# Designing a minibinder for an Actinomycetes phosphatase

A phenylalanine on the target's first beta strand, flanked by a lysine and a tyrosine, marked the binding site. The target was an Actinomycetes phosphatase, or possibly one domain of it, and its partner was a 72-residue minibinder. All structures and binding changes here were predicted by computation rather than observed.

Target sequence: MKFYAAALLFDNDGVLVDSHAAAAIAWATWAEKYAPGWNWDVPEHAGVRAEDMVRKMVAADLFEEANNFINQLEQDTADQTVPLPGGLELVQSLKPGTWTVCTSANPNLGKARLAAAGYPLPAELVTAADVANGKPAPDPYLLGARRLGFDPADCVVFEDAQSGVLAAIEAGAGLVVGVSARALETDADIVVKNLSGIAFDGEVLTISDKSRLR

Starting binder sequence: VKMSKAQRDFLRRFLRRVDPLWPSDLTDEEDQEVFEDFIELGWIEIDEDGEPILLIGKVTPEVLREFREARR

Predicted starting complex, target first:
Amino acid sequence: MKFYAAALLFDNDGVLVDSHAAAAIAWATWAEKYAPGWNWDVPEHAGVRAEDMVRKMVAADLFEEANNFINQLEQDTADQTVPLPGGLELVQSLKPGTWTVCTSANPNLGKARLAAAGYPLPAELVTAADVANGKPAPDPYLLGARRLGFDPADCVVFEDAQSGVLAAIEAGAGLVVGVSARALETDADIVVKNLSGIAFDGEVLTISDKSRLR
Amino acid sequence: VKMSKAQRDFLRRFLRRVDPLWPSDLTDEEDQEVFEDFIELGWIEIDEDGEPILLIGKVTPEVLREFREARR
């Protein structure tokens, strides 16, 4: 199936990179100190900024300490991040100015995860620090499209989590492609197994029908 | 742009297919008419191999909103 599109906007974690096991350990370690018995590893928490989660879970006078702790724990294991199938091949084939990454990670963590997985850094990277409101608010995808110089309606968003899918829909993305079996429970328009079988020449996005789960 | 029921129903089936929908696979006369209308409107183009290409920025915002609402 083929689409005319101006640009691609990628979520990072669960789309381009696998950092989940390291993130789950980091949050479990964090929870032992700040929220005993709390489980971070549920679908509702996927794609949410660390600062938004910490602000919800701890008292305001503990926020700075608790937020610094999770940021350090995640940063310490960022080098364990690996690429997901098809992501490197796709991103390495893309023309400058036709793609970016919109991550809920802070700038240092987002860059470290991309670098550890072997990705080039996009010139117009969007991170947690760039937006007032994180996913599911549309801010990250509105900013990603704006930084590339395109209307969100001409952009395709790649996401694995409902919070990011809702952010892309609210931003007015032209197409929202869910990645992996996790995306089957989201409001994504199309769901693919992985990025293998996705191609983009800067004008035409090709989605292999063999890669489609929905 | 406001779509007819036939246009929306066709586009829904087209986007939800797992297998490619080639123009030669359209056996229903109403589906053939809708497909020709989309080509005339410039919402679909045919590539050099005969595969249809959708213009996401011109066709999809209203239809995708209806899709997303219908998913519940």

Initially, the binder's second strand lay alongside the target's first, with binder Leu54 making backbone hydrogen bonds to target Lys2 and Tyr4. Binder Asp47 and Glu51 formed salt bridges to that lysine, and binder Glu45 hydrogen-bonded to the tyrosine. The binder's first helix touched target Met1, Phe3 and Arg212, while its third reached target Ile169 and Asp189. Each candidate was made from, and compared with, the baseline, meaning the best design up to that point.

Candidate 1. Threonine 60 to serine, in a binder loop, was predicted to diminish binding. The threonine had hydrogen-bonded to the backbone of target Gly174, whereas the variant could not be placed reliably. Serine retains the hydroxyl but lacks the methyl group, which may have helped orient it. The starting design remained the baseline.

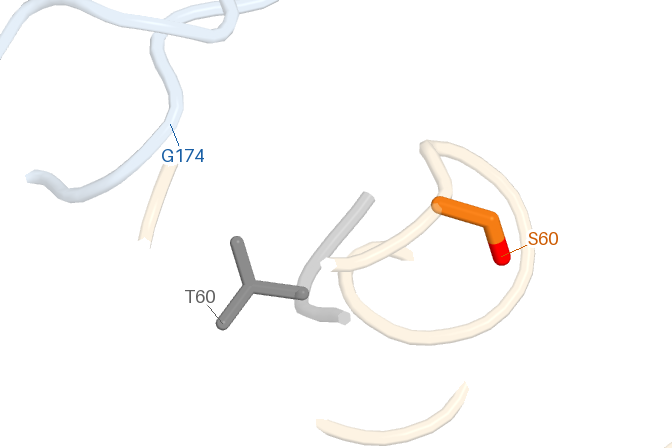
Threonine 60 (old side chain, gray) to serine (new, orange) near target Gly174 (blue), with the variant overlaid on the earlier pose. Each close-up shows one of several predicted models, with close polar atoms joined by dashes; the text counts only contacts that most of the models share.

Candidate 2. Glutamine 7 to phenylalanine in the binder's first helix, together with valine 34 to isoleucine in its second, had a large positive predicted effect. Gln7 had made no lasting contact, but Phe7 rested against target Met1; position 34 had no stable target partner before or after. The binder shifted, bringing its Phe10 onto target Met1, Phe3 and Leu175, while its Leu15 left target Phe3 and Arg212 and its Arg16 moved away from the similarly charged target Arg214. Better hydrophobic burial and less repulsion plausibly helped, although neither mutation was tested alone. Both entered the new baseline.

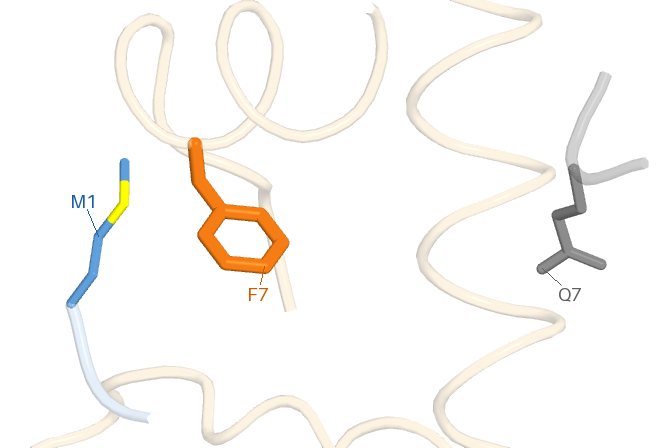
Glutamine 7 to phenylalanine beside target Met1, with the old binder overlaid on the new pose.

Candidate 3. The calculation strongly disfavored leucine 54 to glutamine in the binder's second strand. The leucine had covered target Phe3 while its backbone paired with target Lys2 and Tyr4, and the variant had no dependable binding arrangement. Glutamine can make the same backbone bonds, so the likely problem was a polar side chain on a hydrophobic surface. Leu54 stayed.

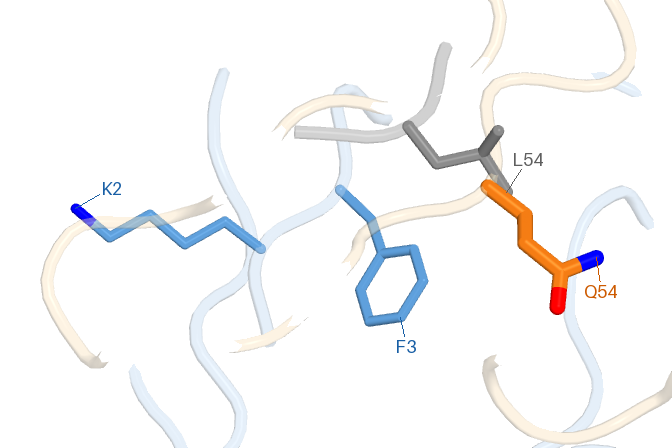
Leucine 54 to glutamine near target Lys2 and Phe3, with the variant overlaid on the earlier pose.

Candidate 4. Phenylalanine 10 to lysine, in the binder's first helix, was predicted to diminish binding greatly. The ring had contacted target Met1, Phe3, Leu175, Asp189 and Ile190. In a shifted pose, the lysine touched target Met1 and the positively charged Arg212 and formed a salt bridge with target Asp209, while binder Arg17 lost its hydrogen bond to the backbone of target Ala173. The new ion pair apparently could not repay the lost packing, and the mutation was dropped.

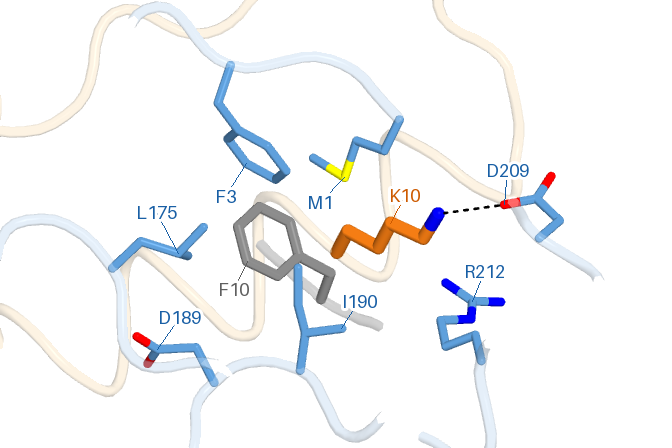
Phenylalanine 10 to lysine among target Met1, Phe3, Leu175, Asp189, Ile190, Asp209 and Arg212.

Candidate 5. Leucine 55 to valine in the binder's second strand, with isoleucine 56 to phenylalanine in the adjoining loop, had a strongly negative predicted effect. Leu55 had leaned on target Tyr4, and Ile56 on target Phe3, Ala5, Asp154, Gly174 and Leu175. No trustworthy pose emerged. Either the shorter valine or the bulkier ring could have been responsible, and neither was kept.

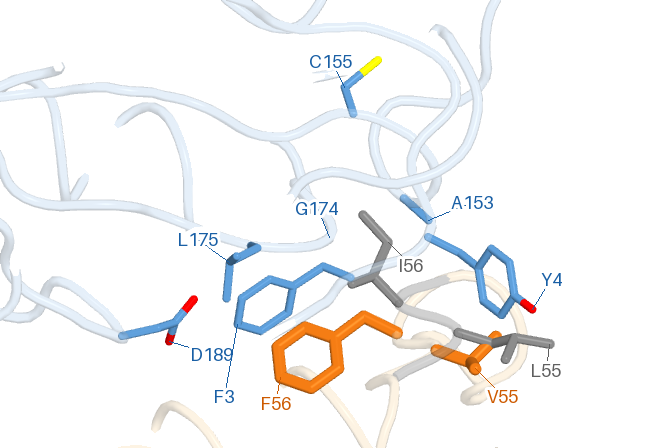
Leucine 55 to valine and isoleucine 56 to phenylalanine, with target residues including Phe3, Tyr4, Gly174 and Leu175.

Candidate 6. Alanine 6 to glycine and phenylalanine 7 to lysine, both in the binder's first helix, were heavily disfavored. Ala6 had only grazed target Met1 and Arg212, while Phe7 had packed against that methionine. The variant's placement was uncertain. Glycine may have loosened the helix, or lysine may have suited the nonpolar contact poorly. The baseline held.

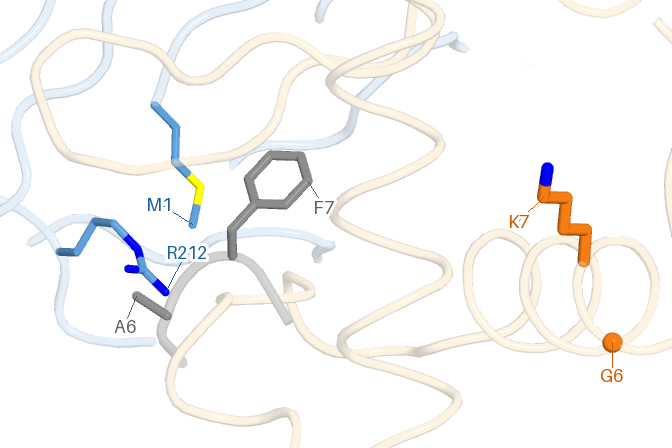
Alanine 6 to glycine and phenylalanine 7 to lysine near target Met1 and Arg212, with the variant overlaid on the earlier pose.

Candidate 7. For isoleucine 53 to tyrosine, in the binder's second strand, the predicted effect was sharply negative. The isoleucine had lain across target Lys2, Phe3 and Tyr4, but the variant found no convincing fit. A long aromatic side chain may have been hard to accommodate where the strands met, and Ile53 was retained.

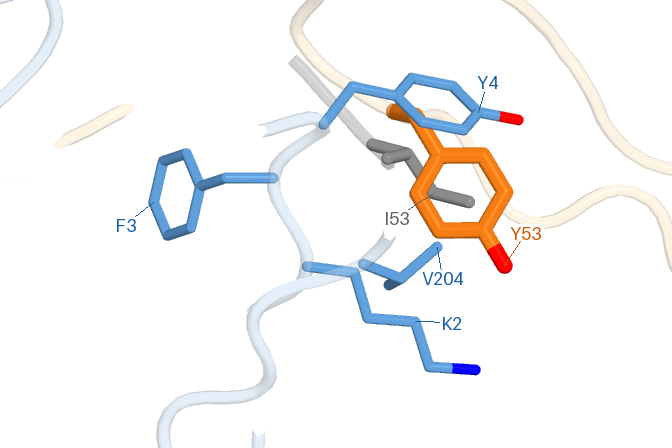
Isoleucine 53 to tyrosine with target Lys2, Phe3, Tyr4 and Val204.

Candidate 8. Leucine 55 to tyrosine, on the same binder strand, was predicted to diminish binding substantially. Both side chains touched target Tyr4, but the pose moved. Binder Phe7 lost target Met1 and binder Phe10 lost target Met1 and Phe3, while binder Leu15 returned to that phenylalanine and, with binder Arg16, made backbone hydrogen bonds to target Arg212. The cost probably lay in the displaced aromatic rings. The mutation was discarded.

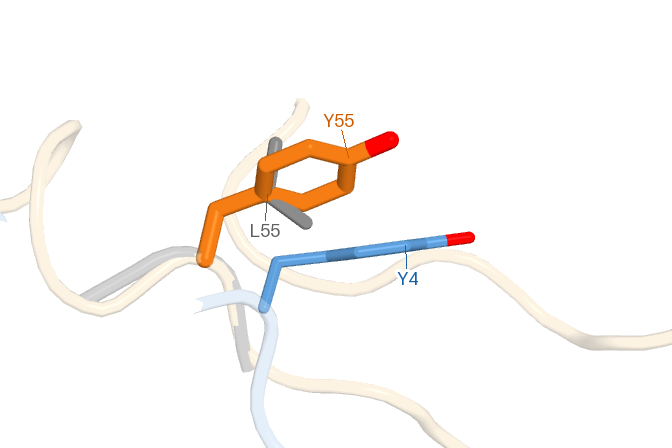
Leucine 55 to tyrosine beside target Tyr4.

Candidate 9. Combining phenylalanine 10 to lysine in the binder's first helix with isoleucine 56 to methionine in its loop was strongly disfavored. Both original residues had touched target Phe3 and Leu175, among others, and the variant could not be positioned with confidence. The lysine had fared badly alone and could account for this result, leaving methionine's effect unknown. Neither went forward.

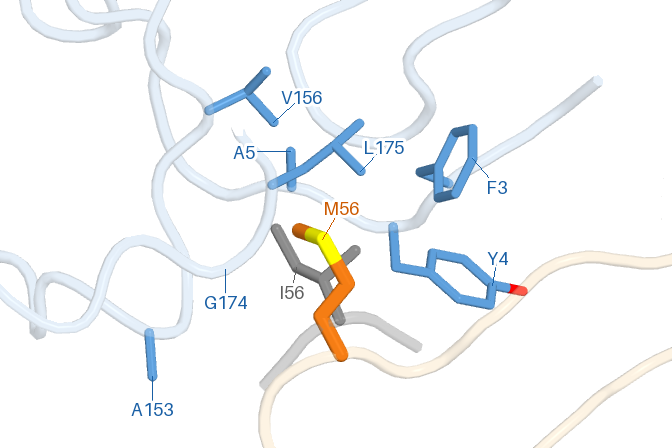
Isoleucine 56 to methionine, with target residues including Phe3, Ala5, Gly174 and Leu175.

Candidate 10. Glycine 57 to phenylalanine, in the same binder loop, had a large negative predicted effect. The glycine had just brushed target Ala153 and Asp154, and its replacement left the pose unresolved. There may have been no room for a ring, or the loop may have needed backbone angles that glycine adopts most easily. Gly57 remained.

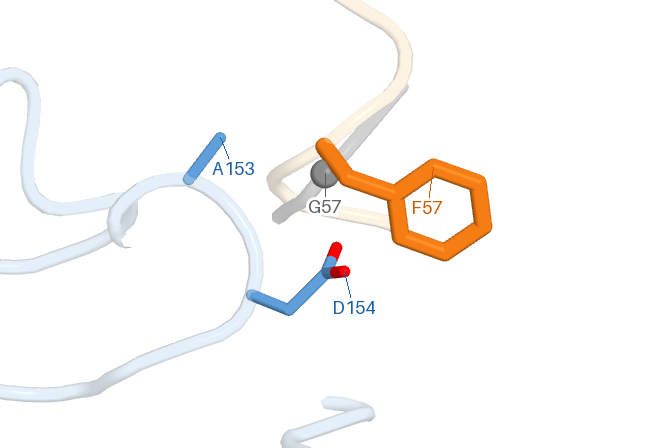
Glycine 57 to phenylalanine beside target Ala153 and Asp154.

Candidate 11. Phenylalanine 10 to methionine was predicted to diminish binding markedly. The binder's ring had occupied the patch formed by target Met1, Phe3, Leu175, Asp189 and Ile190, whereas methionine gave no reliable complex. Hydrophobicity alone seemed insufficient, suggesting that the ring's flat, rigid shape mattered. The baseline was unchanged.

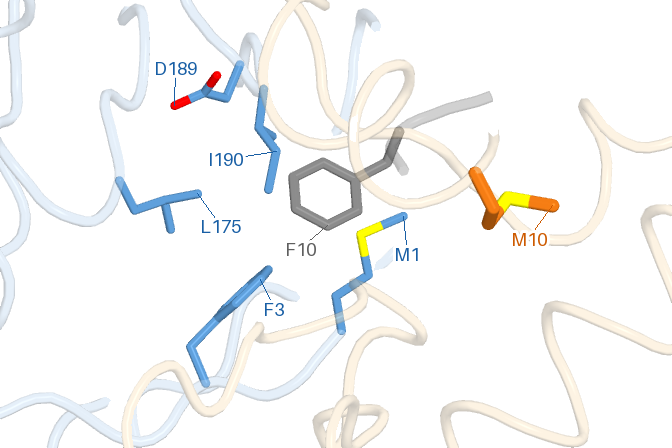
Phenylalanine 10 to methionine among target Met1, Phe3, Leu175, Asp189 and Ile190, with the variant overlaid on the earlier pose.

Candidate 12. The calculation heavily disfavored isoleucine 53 to valine paired with isoleucine 56 to valine. These binder strand and loop residues had both packed around target Phe3 and its neighbors, and the shortened variant had no well-defined pose. Removing a carbon from each may have loosened the fit, but their effects could not be separated. Both isoleucines stayed.

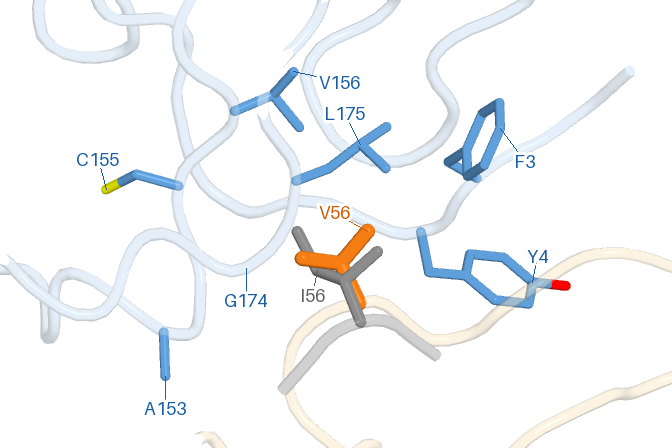
Isoleucine 56 to valine, with target residues including Phe3, Tyr4, Gly174 and Leu175.

Candidate 13. Leucine 55 to arginine, in the binder's second strand, was predicted to boost binding. Like leucine, arginine lay against target Tyr4. Elsewhere, binder Arg13 and Phe14 gained contact with target Asp189, and Arg13 gave up a hydrogen bond to the backbone of target Ala188. Arginine's flexible stem and flat, charged tip can suit an aromatic neighbor, though the contacts did not establish the cause. This became the baseline.

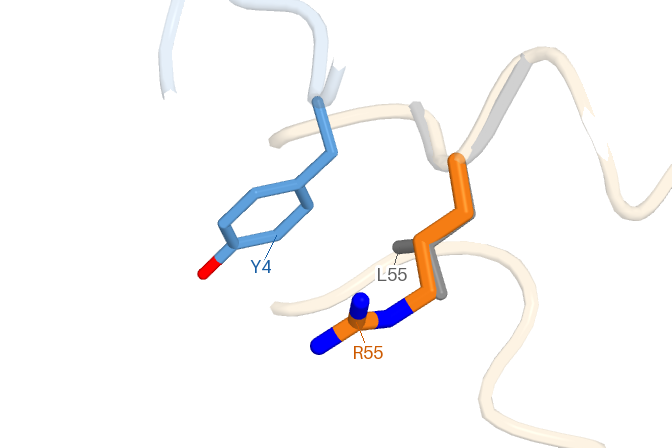
Leucine 55 to arginine beside target Tyr4.

Candidate 14. The predicted effect of phenylalanine 10 to asparagine, in the binder's first helix, was strongly negative. Asparagine kept contact with target Met1 but lost Phe3, Leu175, Asp189 and Ile190, and binder Phe14 also left that aspartate. A small polar amide presumably could not cover this largely nonpolar patch. Phe10 was retained.

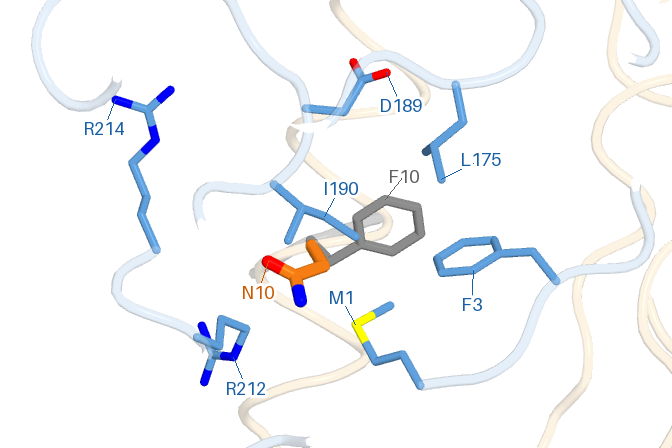
Phenylalanine 10 to asparagine, with target residues including Met1, Phe3, Leu175, Asp189 and Ile190.

Candidate 15. Isoleucine 56 to proline, in the loop after the binder's second strand, was predicted to leave binding about the same. Proline still touched target Gly174 but gave up Phe3, Ala5, Asp154 and Leu175. Those contacts may have been dispensable, or a stiffer loop may have offset their loss. The baseline kept isoleucine.

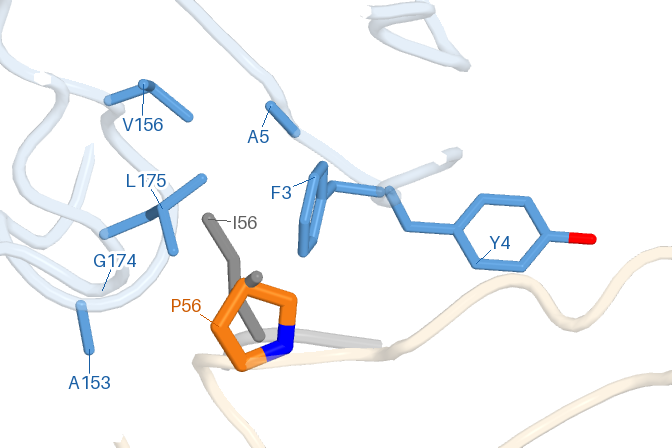
Isoleucine 56 to proline, with target residues including Phe3, Ala5, Gly174 and Leu175.

Candidate 16. Arginine 13 to tryptophan, in the binder's first helix, had an essentially neutral predicted effect. Tryptophan preserved the packing with target Asp189 and Arg214, removed a positive charge beside the latter, and hydrogen-bonded to the backbone of target Ala188. The contacts did not explain why this brought no gain. Arg13 stayed.

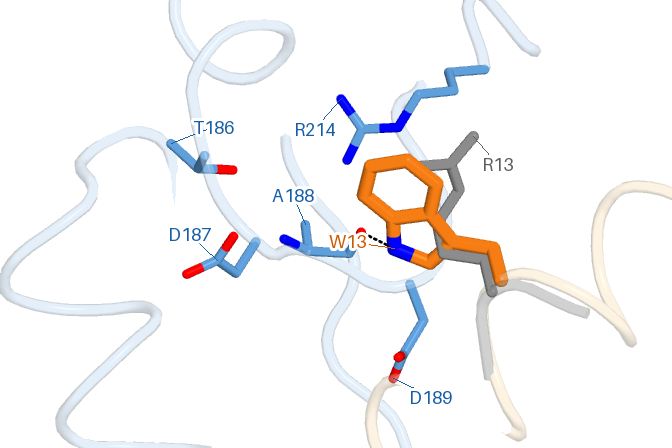
Arginine 13 to tryptophan near target Thr186, Asp187, Ala188, Asp189 and Arg214.

Candidate 17. Isoleucine 53 to tyrosine, now in a binder carrying Arg55, was strongly disfavored by the calculation. Isoleucine's fit against target Lys2, Phe3 and Tyr4 again gave way to an uncertain pose. The repeat suggested that the ring fitted poorly whether leucine or arginine sat nearby on the strand. The baseline stood.

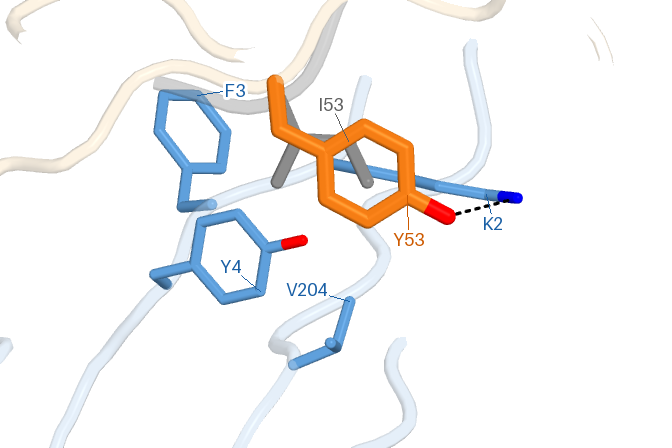
Isoleucine 53 to tyrosine alongside target Lys2, Phe3, Tyr4 and Val204.

Candidate 18. Phenylalanine 7 to methionine, in the binder's first helix, was predicted to diminish binding greatly. The ring had rested on target Met1, but its replacement found no consistent partner. The pose shifted, with binder Phe10 leaving target Met1, Phe3 and Leu175 and binder Leu15 regaining target Phe3 and Arg212. Phe7 thus appeared to help hold Phe10 in place, and it was kept.

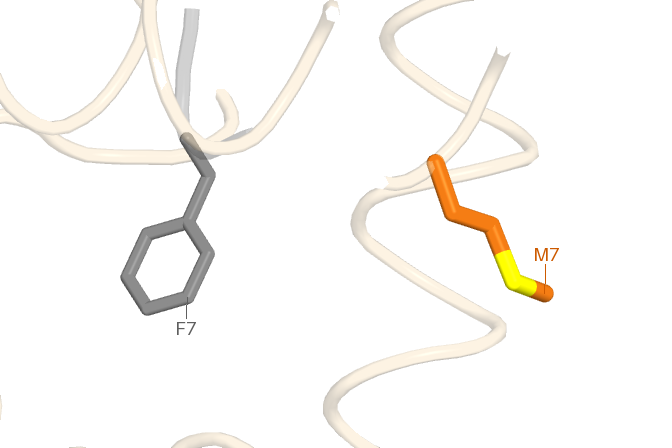
Phenylalanine 7 to methionine, with the old binder overlaid on the new pose and no target residue close enough to draw.

The best design overall was candidate 13, which carried glutamine 7 to phenylalanine, valine 34 to isoleucine and leucine 55 to arginine. Its interface was modelled confidently, and the calculation strongly favored it over the start.

Final binder sequence: VKMSKAFRDFLRRFLRRVDPLWPSDLTDEEDQEIFEDFIELGWIEIDEDGEPILRIGKVTPEVLREFREARR

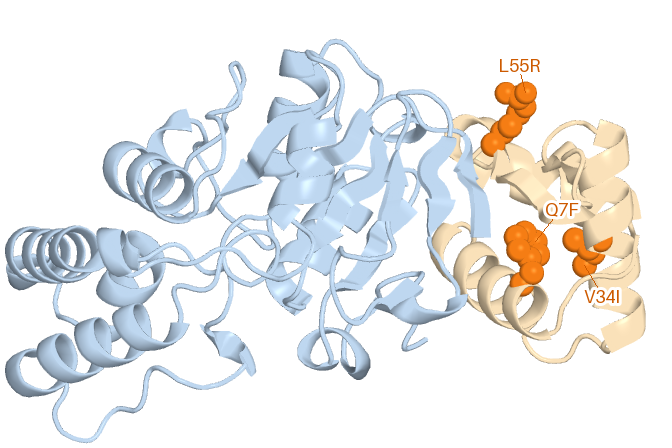
The whole final complex, with the target pale blue, the binder pale orange and side chains that differ from the start as orange spheres.

Against this target, the predictions favored an aromatic helix face combined with a paired strand. On the helix, binder Phe10 covered the patch around target Phe3 and Leu175, while binder Phe7 met target Met1. Binder Phe14 and Arg17, neither of them varied, added packing and, through the arginine, a salt bridge to target Asp189.

On the binder's strand, the predictions favored aliphatic Ile53 and Leu54 against target Phe3, and arginine at position 55 against target Tyr4. Binder Glu45 and Asp47, also untested, supplied polar partners for target Tyr4 and Lys2. In the binder's loop, position 56 accepted isoleucine or proline, and Gly57 made a backbone hydrogen bond to target Ala153. Threonine was preferred to serine at binder position 60, though this was tested only in the starting design.

The binder changes to avoid, according to the predictions, were aromatic rings at positions 53, 55 or 57, a polar glutamine at 54, and the loss of phenylalanine at 7 or 10, even to a side chain as hydrophobic as methionine.